# Refining a nanobody against a Lupinus S-protein homolog

The target was an S-protein homolog from Lupinus: MMVGPRSHTLLFPLLLLVSLMGVSGGWWWDDFKYRHVYIKNGLDNGALLTFHCKSENKDDFGIKTLKSGEEFKFQFRPSFFTVTIFRCRFSWLEESHLFDIYDYSRDDLNCHDCYWSIMSDCPCRFDDDSHFYDICTFGYF

The starting nanobody, numbered sequentially along its chain, was: QVQLQESGGGLVQAGGSLRLSCAASGSISSNSVMTWYRQAPGKQREWVATMLSDGKPLYASSVEGRFTLSRDNAKNTVYLQMNSLKPEDTAVYYCNLMADFELYWGQGTQVTVSS

A model of the two together, with the target as the first chain:
């Protein structure tokens, strides 16, 4: 075991641990900071979007209403011991749909700022590469 | 269980006025949103007006300036005052409530505007 002011062998494992934990998106402790979810009314017919989102951990942002093209943002800190899920009821016209607008297991590796457009057929997520809401592989429940 | 009851519909001449009521039974959270929709025969249901939880009203462009929302919290009732009625306003008017993570519908009230 090297002991001394130039024992960079001990520093090398620490630097690797820091590199593995936080290099590309910041420090690993940033993963316990806030996540941001953005919900946009992308309904084609110009309908008013009314929705209510809540989590299992008693987070409840109240009932919100968006005109076409308007956006609502909320933030939260992911739970260390449970998978954080926000379920929303979305309503427009005669429609009522449920969707998990945030699911830690599904989303956390993909976005810490998660942008959604609520569309008639499905919820779509913003694609940073295309700059469109064209990740439409999700479905209402 | 919450139930909604619309009232105040009827037959009126063009240019006339009606006041619709949507009364909710039971205890309702102050964090609630009430919306008026209407549906004419053979048409899709359309949005008319929304009373937000903070008491701010929103209106569809087709009714703005003619229709006015108001709320009586003691009676758990939202009112739609409809002025300057047109034959095109003829429809069944439905109220809808979102409260407590649930969505409730009334059975509707008929509004008929004759020329």
């Amino acid at each position: 075991m090297m002991v001394g002011p130039r024992s960079h062998t001990l520093l090398f494992p620490l630097l690797l641990l820091v590199s593995l934990m936080g290099v590309s998106g910041g420090w690993w402790w940033d993963d316990f900071k806030y996540r941001h979810v953005y919900i946009k009314n992308g309904l084609d017919n110009g309908a008013l979007l009314t929705f209510h989102c809540k989590s299992e951990n008693k987070d409840d942002f109240g009932i919100k209403t968006l005109k076409s093209g308007e956006e609502f943002k909320f933030q939260f800190r992911p739970s260390f011991f449970t998978v954080t899920i926000f379920r929303c009821r979305f309503s427009w016209l005669e429609e009522s749909h449920l969707f998990d607008i945030y699911d830690y297991s599904r989303d956390d590796l993909n976005c810490h700022d998660c942008y959604w457009s609520i569309m008639s057929d499905c919820p779509c997520r913003f694609d940073d590469d295309s700059h469109f809401y064209d990740i439409c592989t999700f479905g209402y429940f | 269980q919450v139930q909604l009851q619309e009232s105040g519909g009827g037959l009126v001449q063009a240019g006339g006025s009606l006041r619709l009521s949507c009364a909710a039974s039971g205890s309702i959270s102050s964090n609630s949103v009430m919306t008026w929709y209407r549906q004419a025969p053979g048409k899709q249901r359309e949005w008319v007006a929304t009373m937000l939880s903070d008491g701010k009203p929103l209106y569809a462009s087709s009714v703005e300036g003619r229709f006015t929302l108001s709320r009586d919290n003691a009676k758990n009732t939202v009112y739609l005052q409809m002025n300057s009625l047109k034959p095109e306003d003829t429809a069944v008017y439905y109220c809808n409530l979102m409260a407590d993570f649930e969505l409730y519908w009334g059975q509707g009230t008929q509004v008929t505007v004759s020329s």

All structures and binding effects were computed rather than measured, with a model scoring each interface.

## CDR3 and the neighboring loops

The first candidate carried L103V in CDR3, where leucine had rested against target Ser91. The swap was predicted to strengthen binding and became the current lead. Val103 only grazed target Arg89, Ser91 and Ser96, so a smaller side chain may simply have fitted more easily.

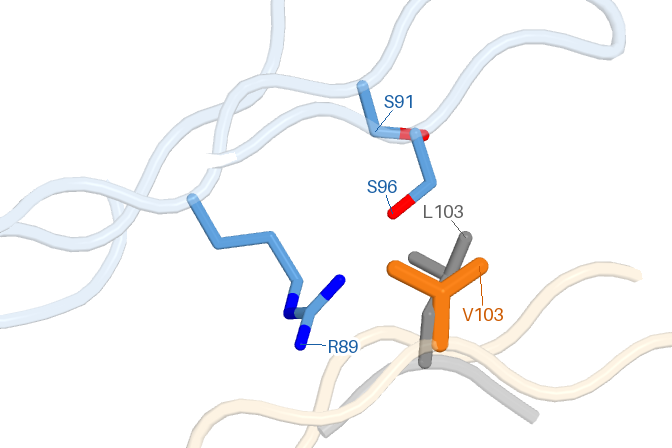
L103V beside target Arg89, Ser91 and Ser96, with the old side chain gray, the new one orange and target residues blue. Each close-up shows one of several predicted models, with close polar atoms joined by dashes; the text follows the consensus of the predictions, so the two can differ.

Next came T50G, L58Y and F101S. In CDR2, Thr50 and Leu58 had brushed target Leu48 and Thr65, respectively, while Phe101 of CDR3 covered target His52, Lys54, Arg87, Cys88, Arg89 and Leu98. This candidate was far inferior by the score. Gly50 made no stable contact, Tyr58 met target Leu48, and Ser101 hydrogen-bonded to the target but packed only against His52. The lost coverage plausibly contributed.

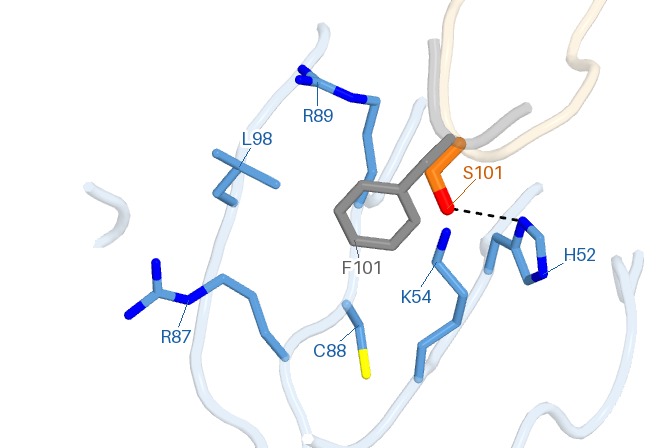
F101S with target His52, Lys54, Arg87 and Arg89.

T50S, F101Y and E102M revisited two of those sites and replaced Glu102, which lay at the edge of target Arg89. Together they were predicted to weaken binding. Tyr101 hydrogen-bonded to the backbone of target Arg87 but covered less of the patch. Met102 also gave up a charge suited to arginine, so the cause was ambiguous.

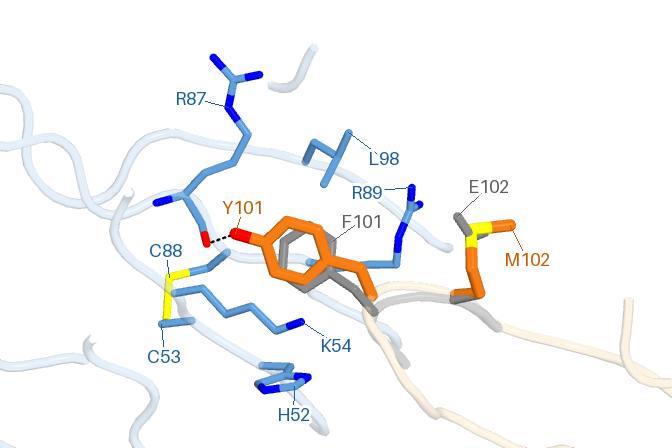
F101Y and E102M near target His52, Arg87 and Arg89.

I28V, P57K and A99Q changed one residue in each CDR; only Ala99 had reached the target, lightly, at Ile63. A weaker binder was expected. The new residues added no contacts, while binder Val33, Tyr37 and Phe101 lost some, suggesting an indirect shift in fit.

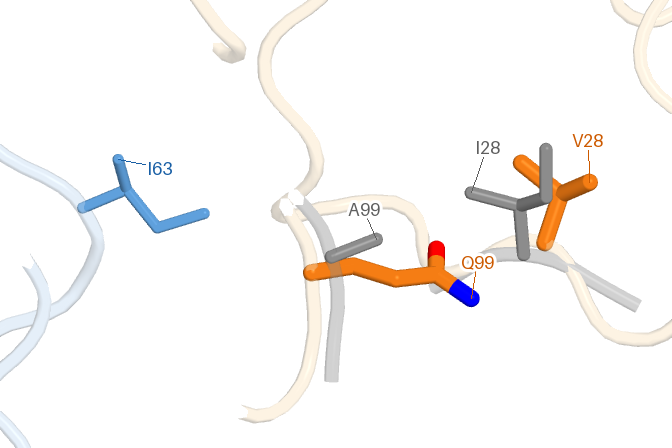
A99Q and I28V with target Ile63.

L58S shortened the CDR2 leucine that skimmed target Thr65. It was inferior by the score. Ser58 brushed target Lys67 instead, and framework Tyr37 lost its hydrogen bond to the backbone of target Leu93, perhaps because the nanobody settled differently.

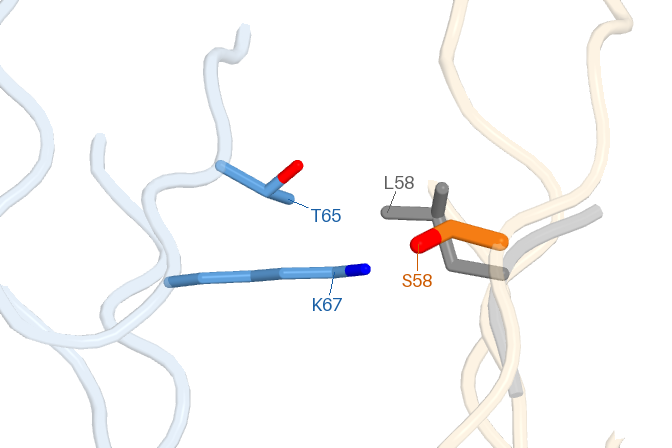
L58S with target Thr65 and Lys67.

## Around target Ile63 and Ser91

N31D, M98F and A99Q altered three binder residues adjoining target Ile63; Met98 also lay against target Thr50, Phe51 and Arg89. The combination was expected to be a stronger binder and became the current lead. Asp31 in CDR1 hydrogen-bonded to the Ile63 backbone, and Phe98 extended its packing to target His52 and Ser91. A broad ring probably covered these strands better than methionine, although its effect was not isolated.

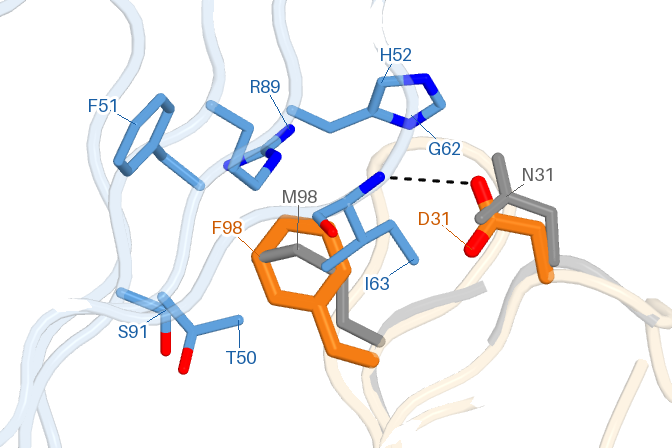
M98F and N31D with target Phe51, His52, Ile63 and Ser91.

D31L, F98L and E102D replaced the new aspartate and ring, and shortened Glu102, which by then formed a salt bridge with target Arg89. Binding was predicted to weaken sharply. The complex could not be modelled reliably, leaving no contacts to interpret.

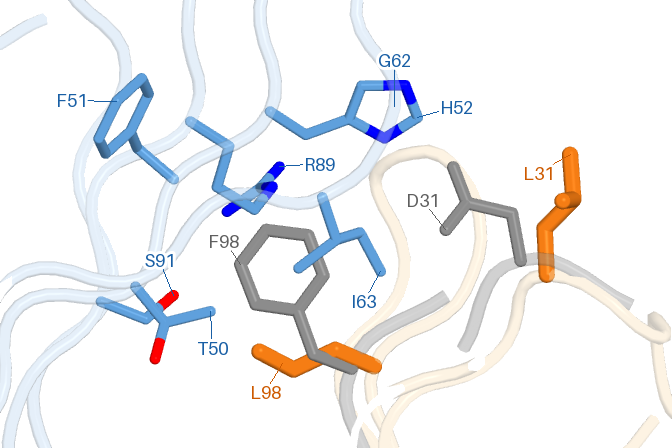
F98L and D31L with target Thr50, Ile63 and Arg89.

D31N and F98M restored the original residues beside target Ile63 and the nearby strands, keeping Gln99. This candidate was inferior by the score. Asn31 still bonded to the Ile63 backbone, but Met98 did not reach target Ser91. The earlier gain therefore seemed to depend on Asp31, Phe98 or both.

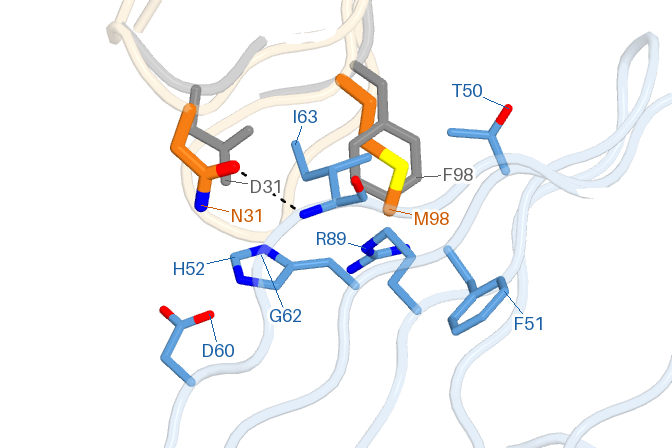
F98M and D31N with target His52, Gly62 and Ile63.

V103H put a ring where valine had lightly touched target Arg89, Ser91 and Ser96. A much weaker binder was expected. No dependable binding arrangement emerged; histidine may have been too bulky or polar for this spot.

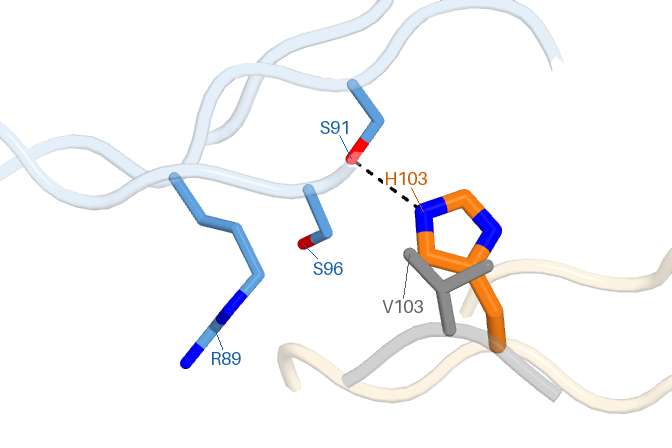
V103H with target Arg89, Ser91 and Ser96.

## The strands bearing target His52 and Arg89

S29L and F101M paired a CDR1 position lacking stable target contact with the ring lying across target His52, Lys54, Arg87, Arg89 and Leu98. Superior by the score, this candidate became the current lead. Leu29 stayed off the interface, while Met101 packed on much of the same patch and made backbone hydrogen bonds to target His52 and Arg89. Binder Asp100 gained a salt bridge to target Lys54. Flexible methionine may have let CDR3 settle better, though Leu29 could also have contributed.

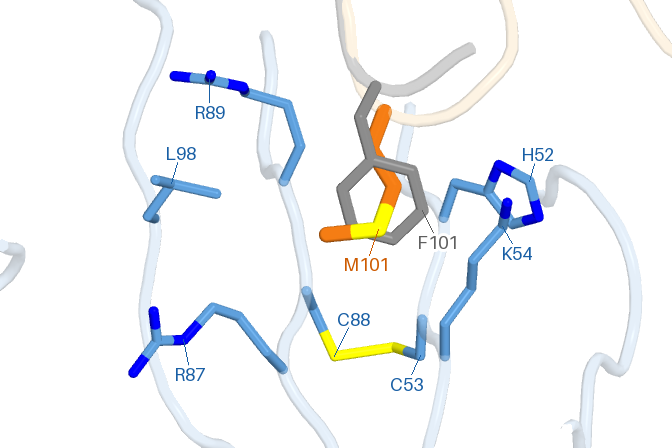
F101M with target His52, Lys54, Arg87 and Arg89.

D31W and V103Q enlarged the aspartate bonded to target Ile63 and the valine bordering target Ser91 and Ser96. The pair was predicted to weaken binding greatly. Trp31 leaned on Ile63 without the hydrogen bond, Gln103 bonded to Ser91, and binder Val33 and Tyr37 lost contacts. The added bulk may have displaced the nanobody.

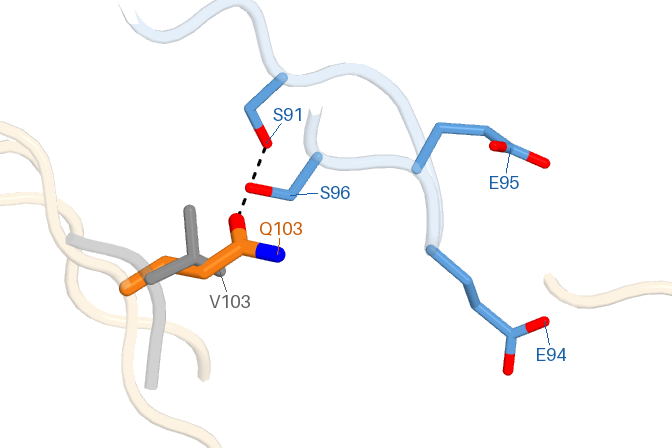
V103Q with target Ser91 and Ser96.

F98H and D100K made the ring spanning target Thr50, His52 and Ser91 more polar and reversed the charge paired with target Lys54. The result was far inferior by the score. His98 hydrogen-bonded to Ser91 but no longer packed against His52, and the salt bridge disappeared. Repulsion between the lysines was one likely cost.

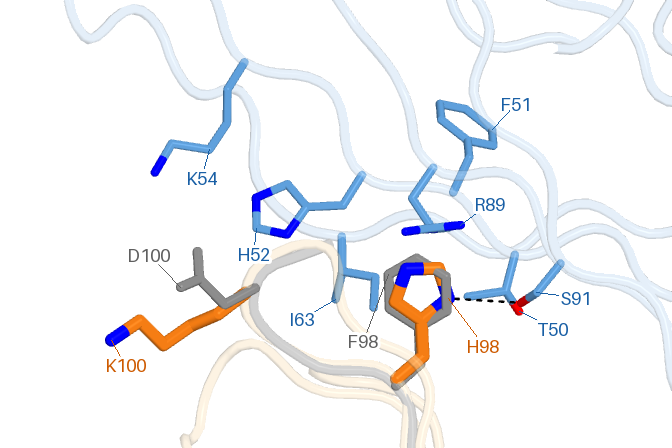
F98H and D100K with target His52, Lys54 and Ser91.

F98D, Q99A and M101F put a charge in place of that same ring and restored the starting residues beside target Ile63 and Lys54. This was expected to be a far weaker binder. Its placement was too uncertain to read, though burying aspartate where phenylalanine had packed would plausibly be costly.

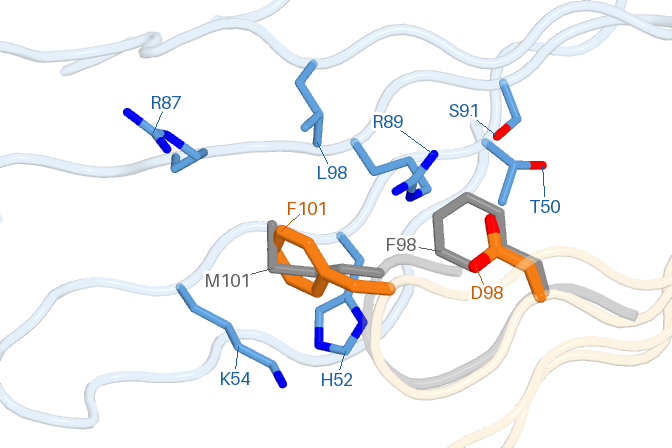
M101F and F98D with target Thr50, His52, Lys54 and Arg89.

M101E alone introduced an acid where methionine lay against target His52, Lys54, Arg87 and Cys88. Despite the basic neighbors, binding was predicted to weaken substantially. Glu101 formed no salt bridge and lost the backbone bond to His52, while binder Glu102 lost its bridge to target Arg89. Another acid between Asp100 and Glu102 may have strained the loop.

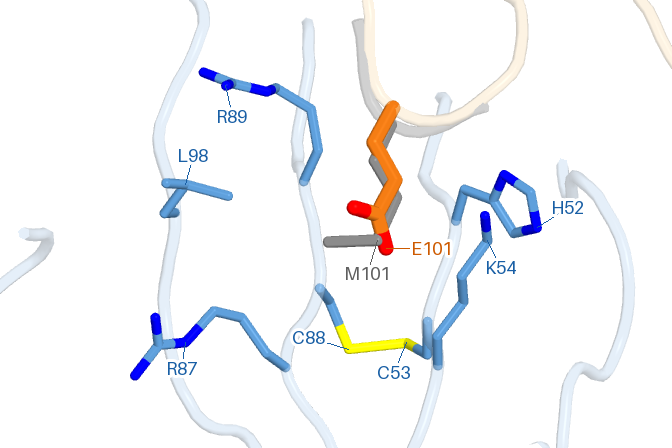
M101E with target His52, Lys54, Arg87 and Arg89.

## CDR1 and CDR3 across the target face

V33L lengthened a CDR1 side chain nestled against target Thr50 and Ile63. It was inferior by the score. Leu33 kept Ile63 but traded Thr50 for target Thr65, suggesting that compact valine fitted better.

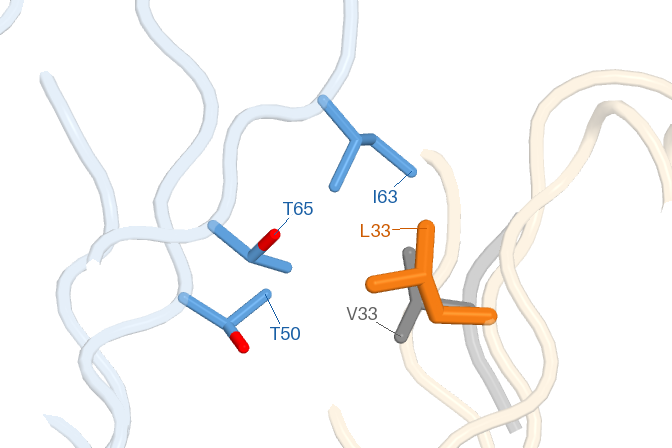
V33L with target Thr50, Ile63 and Thr65.

M101Q placed a neutral amide on methionine's patch around target His52 and Lys54. Predicted binding was essentially unchanged, and the current lead stood. Gln101 kept both backbone hydrogen bonds and added bonds to the backbone of target His52 and Arg87. Binder Glu102 lost its salt bridge here too, so glutamate's penalty probably came from its charge more than from that loss.

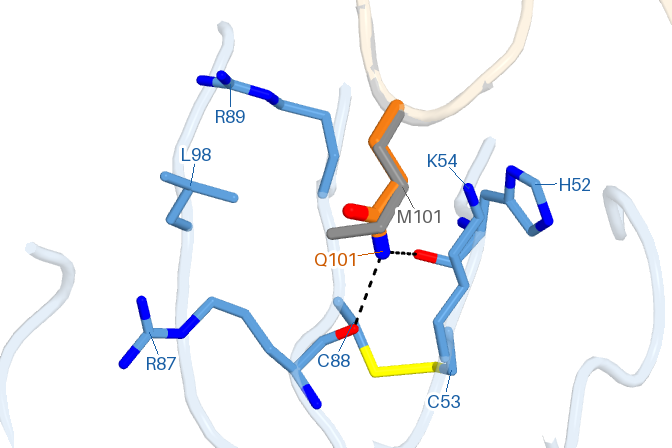
M101Q with target His52, Lys54 and Arg87.

F98V and D100R shrank the ring covering the target strands and replaced the acid facing target Lys54. A much weaker binder was expected. Val98 retained only target Thr50, Arg100 found no lasting partner, and both CDR3 salt bridges vanished. Lost packing and lost charge pairing probably both mattered.

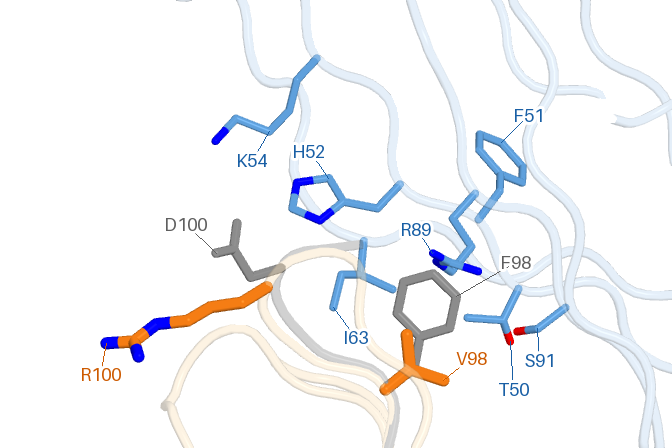
F98V and D100R with target Thr50, Lys54 and Arg89.

S32A and M101I changed a CDR1 serine grazing target Ile63 and the methionine on the target His52 patch. The candidate was about level by the score and was not kept. Ile101 packed only against target Lys54 but preserved both backbone bonds. Binder Ser53 took over from Asp31 in bonding to target Ile63, possibly offsetting the losses.

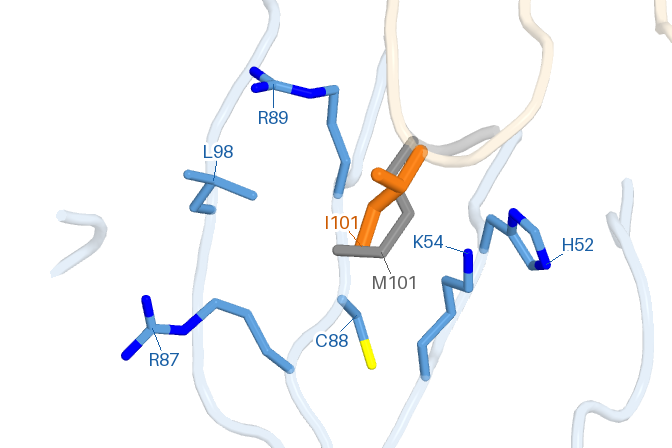
M101I with target His52, Lys54 and Arg89.

## The whole interface

The best design carried S29L, N31D, M98F, A99Q, F101M and L103V, and was predicted to bind far more strongly than the starting nanobody: QVQLQESGGGLVQAGGSLRLSCAASGSILSDSVMTWYRQAPGKQREWVATMLSDGKPLYASSVEGRFTLSRDNAKNTVYLQMNSLKPEDTAVYYCNLFQDMEVYWGQGTQVTVSS

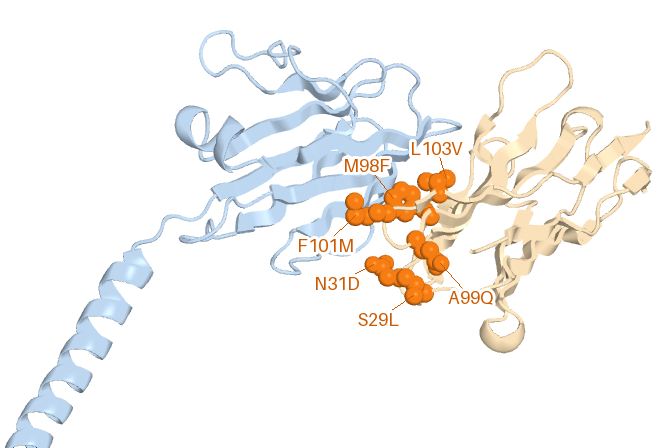
The final complex, with the target pale blue, the binder pale orange and side chains that differ from the start as orange spheres.

The predictions favored a CDR3 spread across the target's strands, with phenylalanine at binder position 98 and acids at 100 and 102 facing target Lys54 and Arg89. Position 101 suited a neutral, medium-sized side chain that preserved the backbone hydrogen bonds: methionine, glutamine or, alongside S32A, isoleucine. Compact valines were preferred at 33 and 103.

Around this core, binder Asp31 held target Ile63 and Leu52 met target Thr65. The framework, left unvaried, set Tyr37 and Trp105 against target Leu93, Trp47 against target Leu48, and Arg45 in a salt bridge with target Glu94.

The predictions disfavored glutamate at binder position 101, larger residues at 33 or 103, and serine at 58. Smaller or polar residues at 98, positive charges at 100 and bulky hydrophobic residues at 31 also looked worth avoiding, though each was tried only alongside other swaps.